# Shaping a nanobody against a VRR-NUC domain-containing protein

The target is a VRR-NUC domain-containing protein: MKDKTDVKEKVNLKEKAVENKIKKWLKDKGYWFFKVHGSIFQPAGIPDILACVNGKFVAIEVKRTKGGVVSPLQKAQIQKIKENGGIAGVASTMDEFLEILKEGKLL

The starting nanobody, numbered sequentially like the target: QVQLQESGGGLVQPGGSLRLSCAASGSISSITFRGWYRQAPGKQREPVAISLIAGLELYAEPVKGRFTISRDNAQNKVYLQMNSLKPEDTAVYYCWLVDFATSRESWGQGTQVTVSS

Predicted starting complex, target first:
């Protein structure tokens, strides 16, 4: 029987697994990346992972499910990054991450 | 490559202010992250303030509201205005740059900031 605590723990593990796959892909390719850590920084809706891919700033917000909640502040930051020539988006799977890169002409 | 040179460190009393400056030279692309890290004795080097792109700045929680990062792109400089300094701000402060064309990180030599009465 799962309770509220078990469900939250499984959701956190799933999101962490996707994040780890993205970081591994970036590391294996030799791209610079930085994991935004809220306890060290006070992020103003800045996406979870920041990277430099083929001369482009890439910013990825990781969610555990498609259609996961993206705050208005996160949406505004993603739009601002795109307006400044960066590539940004929300990914809940490795495939969604790769599609963001493809749409940005980085694959 | 890129060379970074810091200035503006020193000894200051608690509550005081310092302005660190970092000049960048060499072959630098038009898109960079700039920032400041610090390392206190016996501690790991930690990020303090990062300038990502125009209008996007990150600050470590202990310095938010007291420190301000700024850029002068025409002179290839980045600054750290440090106000209301506390003894726990004592550290070597390092200028930091990531050049997106080369994907390379560059570091300055460090400048000592000591906050003591």
């Amino acid at each position: 029987m799962k309770d509220k605590t078990d469900v939250k723990e499984k959701v956190n593990l799933k999101e962490k697994a996707v994040e780890n796959k993205i970081k591994k892909w970036l590391k294996d390719k030799g791209y610079w990346f930085f994991k935004v850590h809220g306890s060290i920084f006070q992020p103003a809706g800045i996406p979870d992972i920041l990277a430099c891919v083929n001369g482009k700033f890439v910013a990825i917000e990781v969610k555990r499910t498609k259609g996961g909640v993206v705050s208005p502040l996160q949406k505004a930051q993603i739009q601002k990054i795109k307006e400044n020539g960066g590539i940004a988006g929300v990914a809940s799977t490795m495939d969604e991450f790769l599609e963001i890169l493809k749409e940005g002409k980085l694959l | 490559q890129v060379q970074l040179q810091e200035s503006g460190g020193g000894l200051v009393q608690p509550g005081g202010s310092l302005r660190l400056s970092c000049a960048a030279s060499g072959s630098i692309s038009s898109i960079t992250f700039r920032g400041w890290y610090r390392q206190a004795p016996g501690k790991q080097r930690e990020p303090v303030a990062i300038s990502l792109i125009a209008g996007l700045e990150l600050y470590a929680e202990p310095v938010k509201g007291r420190f301000t990062i700024s850029r002068d792109n025409a002179q290839n400089k980045v600054y750290l205005q440090m106000n209301s300094l506390k003894p726990e701000d004592t550290a070597v402060y390092y200028c930091w740059l990531v050049d997106f064309a080369t994907s390379r990180e560059s570091w300055g030599q460090g400048t000592q900031v000591t906050v003591s009465s």

All structures and binding outcomes here are computer predictions, not measurements.

## CDR2 and the target's Phe41 loop

Does L56Y/L58F/Y59F/S103D make the nanobody a weaker binder? Yes, it is predicted to be far weaker. In the starting design, our first baseline, CDR2's Leu56 rests against target Lys80 and Ile81, and its Leu58 against target Phe41, Pro43 and Ile46. Aromatic rings may crowd these spots, but the variant has no reliable pose and no single mutation can be blamed.

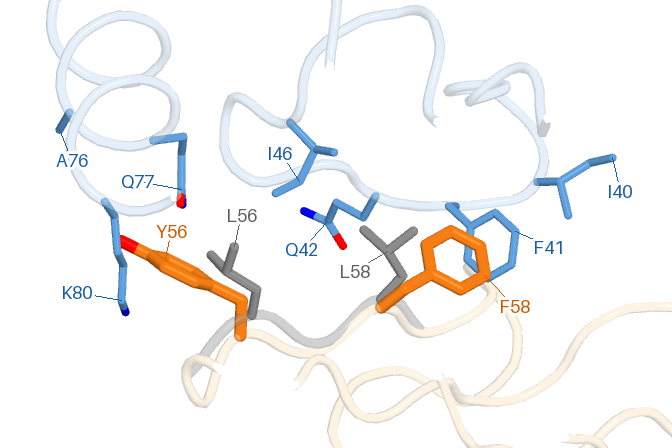
L58F and L56Y overlaid on the baseline near target Phe41 and Lys80, with old side chains gray, new ones orange and target residues blue. Each close-up shows one of several predicted models, with close polar atoms joined by dashes; only those that persist from model to model count as bonds in the text.

Is Y59L/W96M/A101H/E105F positive, negative or null for affinity? Negative, the model suggests. In the baseline's CDR3, Trp96 and Glu105 both touch target Trp32, the glutamate with a hydrogen bond. Phenylalanine cannot make that bond, though this is only one possible cause.

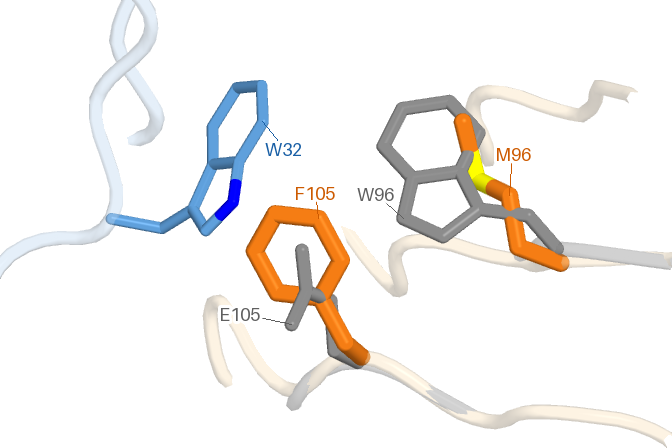
E105F and W96M overlaid near target Trp32.

Should L58Y/V98T be avoided? Yes, predicted binding drops sharply. Both mutations bring a hydroxyl to a greasy contact, Leu58's with target Phe41 and CDR3 Val98's with target Trp32. Burying either without a partner could be costly.

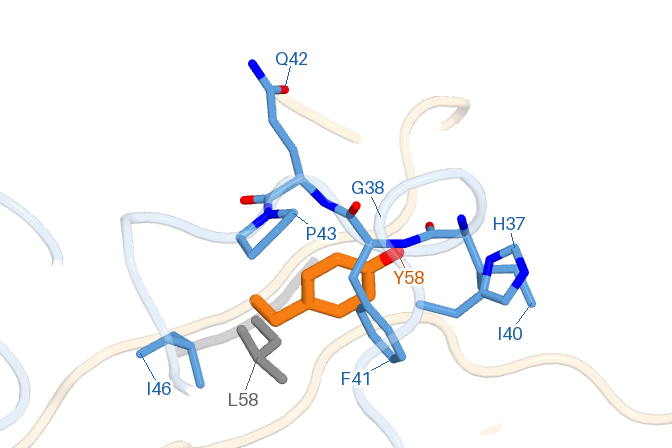
L58Y overlaid near target Phe41, Pro43 and Ile46.

What does I53L/L58R do to binding strength? It decreases in the model. CDR2's Ile53 sits against target Phe57, Ile81 and Asn84, and leucine preserves its hydrophobic character. A charge in place of the binder's Leu58 looks more disruptive, but the two effects are not separated.

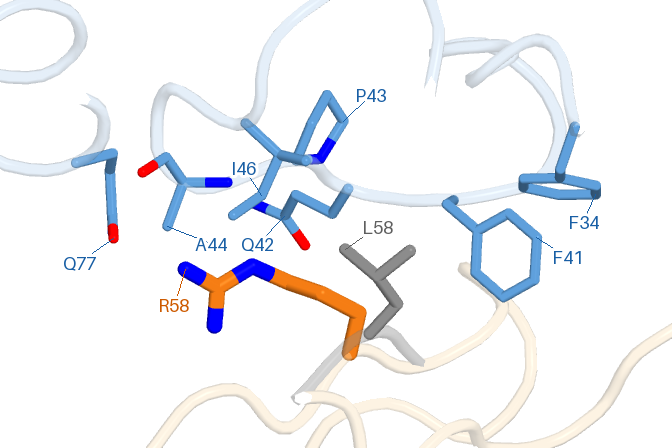
L58R overlaid near target Phe41, Pro43 and Ile46.

## CDR3, CDR1 and the target's Trp32

Does V98L/F100Y weaken binding? Yes, greatly, according to the prediction. The baseline's Val98 meets target Trp32, while its Phe100 lies across target Cys52, Gly55, Lys56 and Phe57. Both replacements are larger, so space may be limited here.

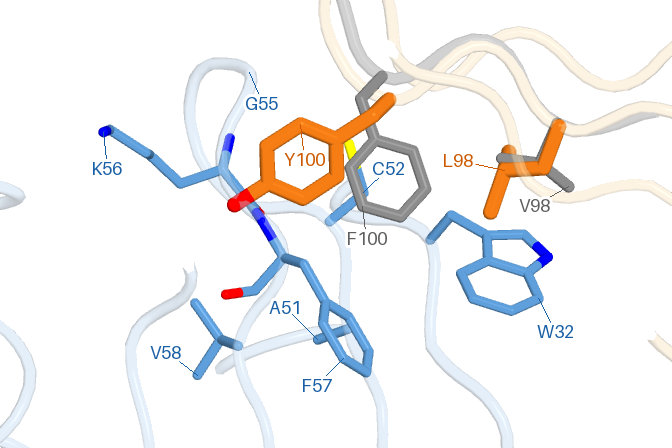
F100Y and V98L overlaid near target Trp32, Cys52 and Phe57.

How does V98A rate for affinity? Negative, as computed. Alanine strips two methyl groups from the side chain that meets target Trp32, and the pose becomes uncertain. This lone mutation suggests that valine's bulk is useful.

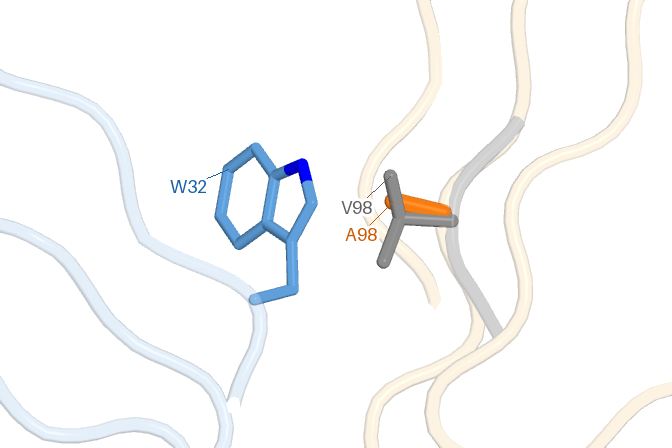
V98A overlaid near target Trp32.

Should I31E be avoided? No, it boosts predicted binding and becomes the baseline. Neither side chain at this CDR1 position holds a lasting target contact at this step, so direct contacts do not explain the gain. Elsewhere, binder Ser103 picks up target Tyr31 and a hydrogen bond to the backbone of target Cys52, while binder Phe100 leaves target Lys56.

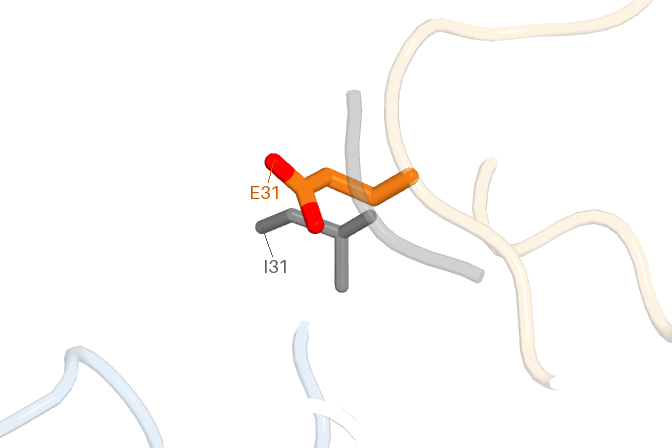
I31E, with no target residue near enough to draw.

What is the impact of F100A/A101G? Modelled binding strength increases, and both CDR3 mutations are kept. Ala100 gives up the ring's contacts with target Cys52 and Phe57 but retains the backbone hydrogen bond to target Gly55, which position 101 still only grazes. Binder Ser103 gains a bond to the backbone of target Trp32, and binder Leu56 reaches target Phe57, although binder Leu52 loses target Leu50. A trimmer, more flexible loop may settle more easily.

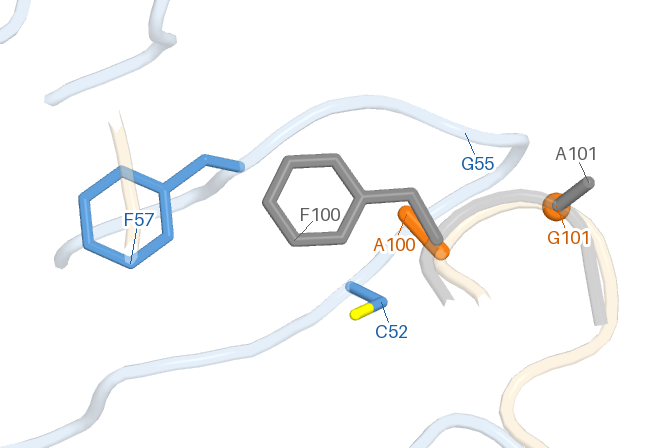
F100A and A101G near target Cys52, Gly55 and Phe57.

Does S103D make this a weaker binder? Yes, much weaker in the model. CDR3's Ser103 nestles against target Tyr31 and Trp32 and bonds to the latter's backbone. Aspartate is larger, charged and lacks serine's hydroxyl, which probably suits such close quarters poorly.

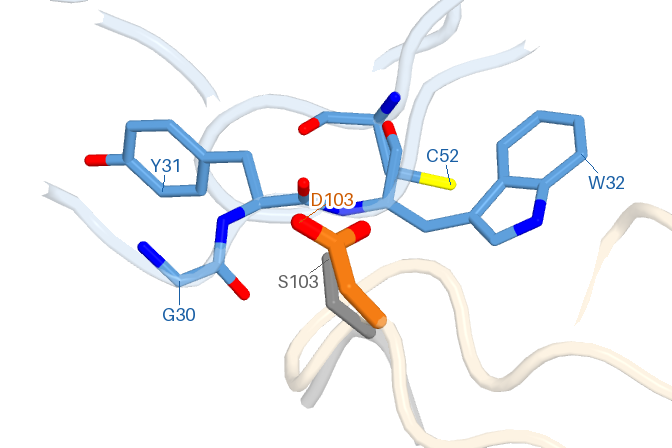
S103D overlaid near target Tyr31 and Trp32.

## Around the target's Phe57 and Gly55

Is I53L/V98R positive, negative or null? Strongly negative for predicted affinity. The baseline's Ile53 touches target Phe57 and Asn84, and leucine merely rearranges its carbons. Arginine replaces the small valine beside target Trp32 with a long, charged chain, making it the likelier cause, though this step cannot settle that.

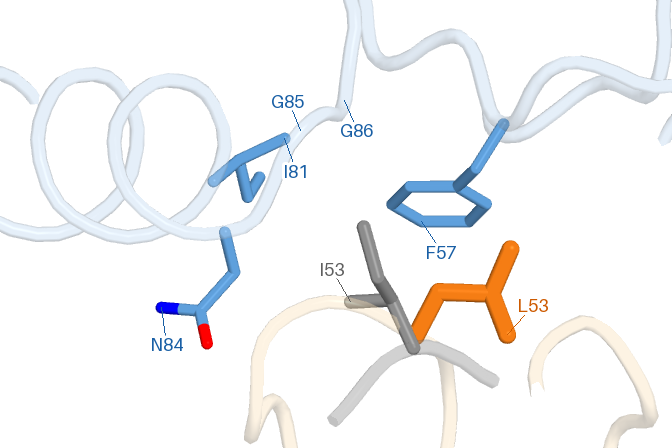
I53L near target Phe57, Ile81 and Asn84.

Is E31L/L56Y/V98F/A100Q one to avoid? Yes, computed binding falls steeply. It removes the helpful Glu31, enlarges Ala100 beside target Gly55, and puts rings where Leu56 meets target Phe57 and Ile81 and where Val98 meets target Trp32. Crowding is plausible, but there is no dependable pose to check.

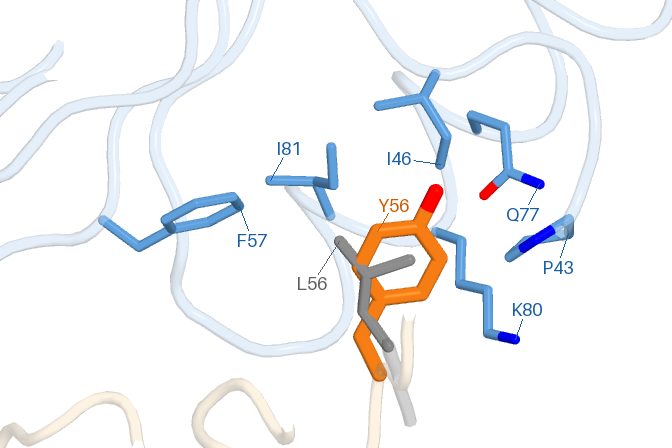
L56Y overlaid near target Phe57, Lys80 and Ile81.

How does L52F/G101L affect binding strength? The model predicts a large decrease. CDR2's Leu52 leans on target Phe57, where a ring may not fit. Replacing the binder's Gly101 could also restrict the shape of CDR3.

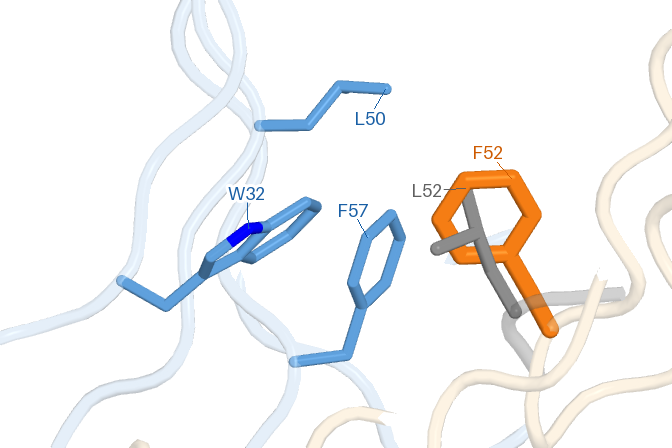
L52F overlaid near target Trp32, Leu50 and Phe57.

Does A54P/G55N/A100L/G101R weaken the binder? No, predicted binding is about the same, so the baseline stays. In CDR2, Asn55 keeps the backbone hydrogen bond to target Lys80 and adds a bond to target Asn84, while CDR3's Leu100 reaches target Cys52. The new Pro54 and Arg101 only skim the target. Extra contacts need not add up to a gain.

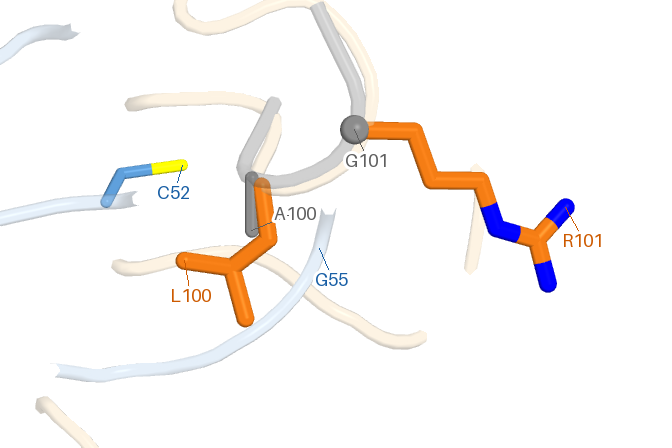
A100L and G101R near target Cys52 and Gly55.

## The face formed by target Trp32, Cys52 and Phe57

Is F33W a plus, a minus or neutral for affinity? A large minus, by the prediction. CDR1's Phe33 fits against target Trp32, Cys52 and Phe57 together, and tryptophan's double ring is probably too big for that space.

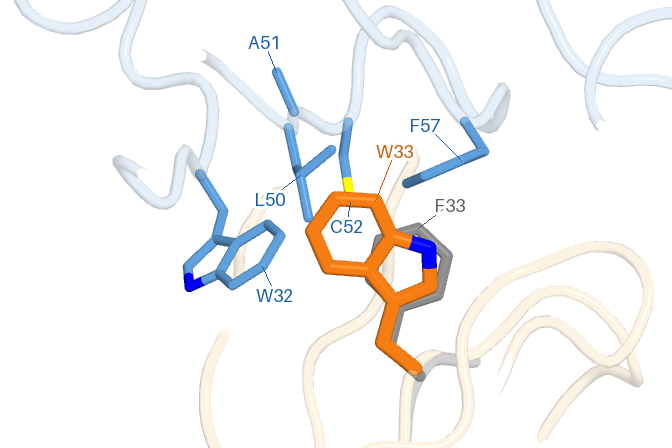
F33W overlaid near target Trp32, Cys52 and Phe57.

Should S103N be avoided? Yes, modelled binding drops. Asn103 still touches target Tyr31 but loses both the packing and the backbone hydrogen bond with target Trp32, and binder Ile53 slips off target Asn84. Since asparagine is neutral, charge alone seems unlikely to explain this position's preference for serine.

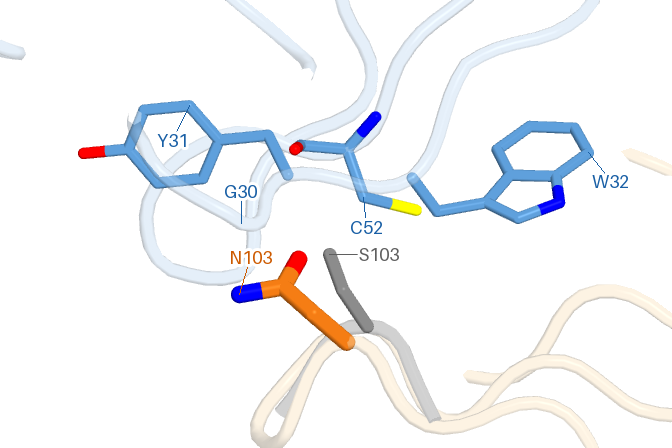
S103N near target Tyr31 and Trp32.

What does F33P/A54P/Y59R/E105I do to binding strength? It increases in the model, giving a new baseline. Pro33 meets the same target residues as phenylalanine did, and Pro54 remains peripheral. Ile105 stays against target Trp32 without glutamate's hydrogen bond, and position 59 in CDR2 loses its backbone bond to target Gln42 in this pose.

Elsewhere, binder Pro47, Leu52 and Val98 gain contacts with target Phe34, Leu50 and Cys52, respectively. Binder Leu56 and Ala100 lose some packing, and Ser103 its bond to target Trp32. Better hydrophobic seating may outweigh those losses, but no one mutation can take the credit.

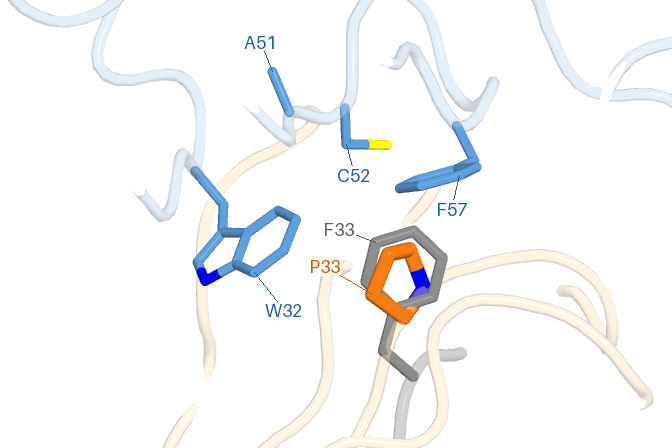
F33P near target Trp32, Cys52 and Phe57.

Does I53L alone make a weaker binder? No, it is predicted to be stronger, and it is carried forward. Leu53 keeps target Phe57 and Asn84 but releases Ile81. Framework Glu61 gains a contact with target Gln42, while binder Gly55 loses its bond to target Lys80. These shifts do not clearly explain the gain, but the result suggests that the earlier I53L pairs suffered from their other mutation or their different baselines.

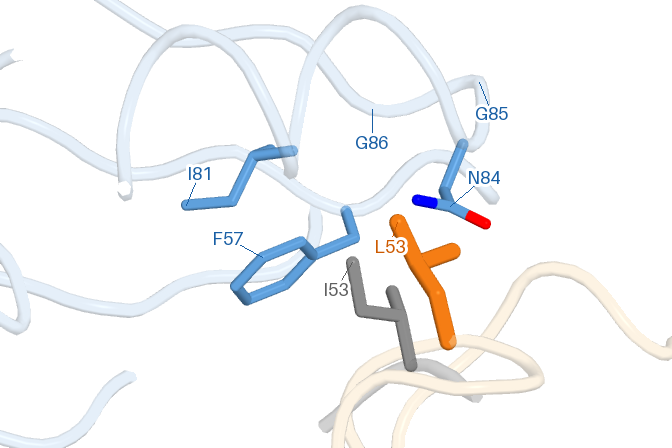
I53L near target Phe57, Ile81 and Asn84.

How does V98R alone rate for affinity? Strongly negative, as predicted by the model, so valine stays. Binder Val98 now touches target Trp32 and Cys52, a hydrophobic spot that probably cannot house a long, charged side chain.

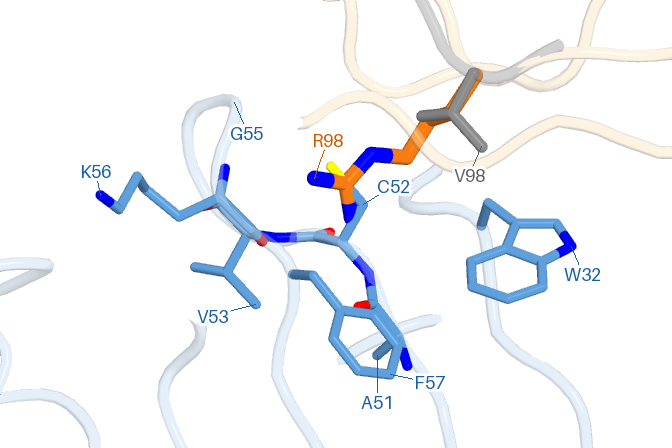
V98R overlaid near target Trp32 and Cys52.

## The whole interface

The best design carries I31E/F33P/I53L/A54P/Y59R/F100A/A101G/E105I and is predicted to bind far better than the start, with a confidently modelled interface.

Its sequence: QVQLQESGGGLVQPGGSLRLSCAASGSISSETPRGWYRQAPGKQREPVAISLLPGLELRAEPVKGRFTISRDNAQNKVYLQMNSLKPEDTAVYYCWLVDAGTSRISWGQGTQVTVSS

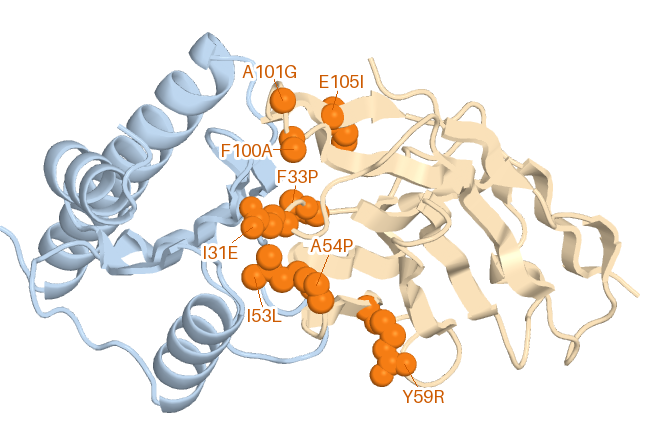
The final complex, with the target pale blue, the binder pale orange and side chains changed from the start as orange spheres.

The predictions favor compact hydrophobic side chains on the target's Trp32, Cys52 and Phe57 face. The binder supplies Pro33, Leu52, Leu53, Val98 and Ile105, alongside its original Trp96. Its Leu56 covers target Lys80 and Ile81, while its Pro47, Ile50 and Leu58 gather around target Phe41.

In CDR3, the model prefers the small Ala100/Gly101 pair and serine at 103, which in the final pose bonds to the backbones of target Trp32, Asn54 and Gly55. Charged residues find partners elsewhere in that pose: binder Glu31 forms a salt bridge with target Lys56, binder Glu61 bonds to target Ile40 and Gln42, and binder Arg59 pairs its backbone with that of Gln42.

The predictions argue against tryptophan at binder position 33, aspartate or asparagine at 103, and replacing Val98, since every variant that does so fares worse. Aromatic rings at 52, 56 and 58 and arginine at 58 also look unfavorable, though they are tested only alongside other mutations.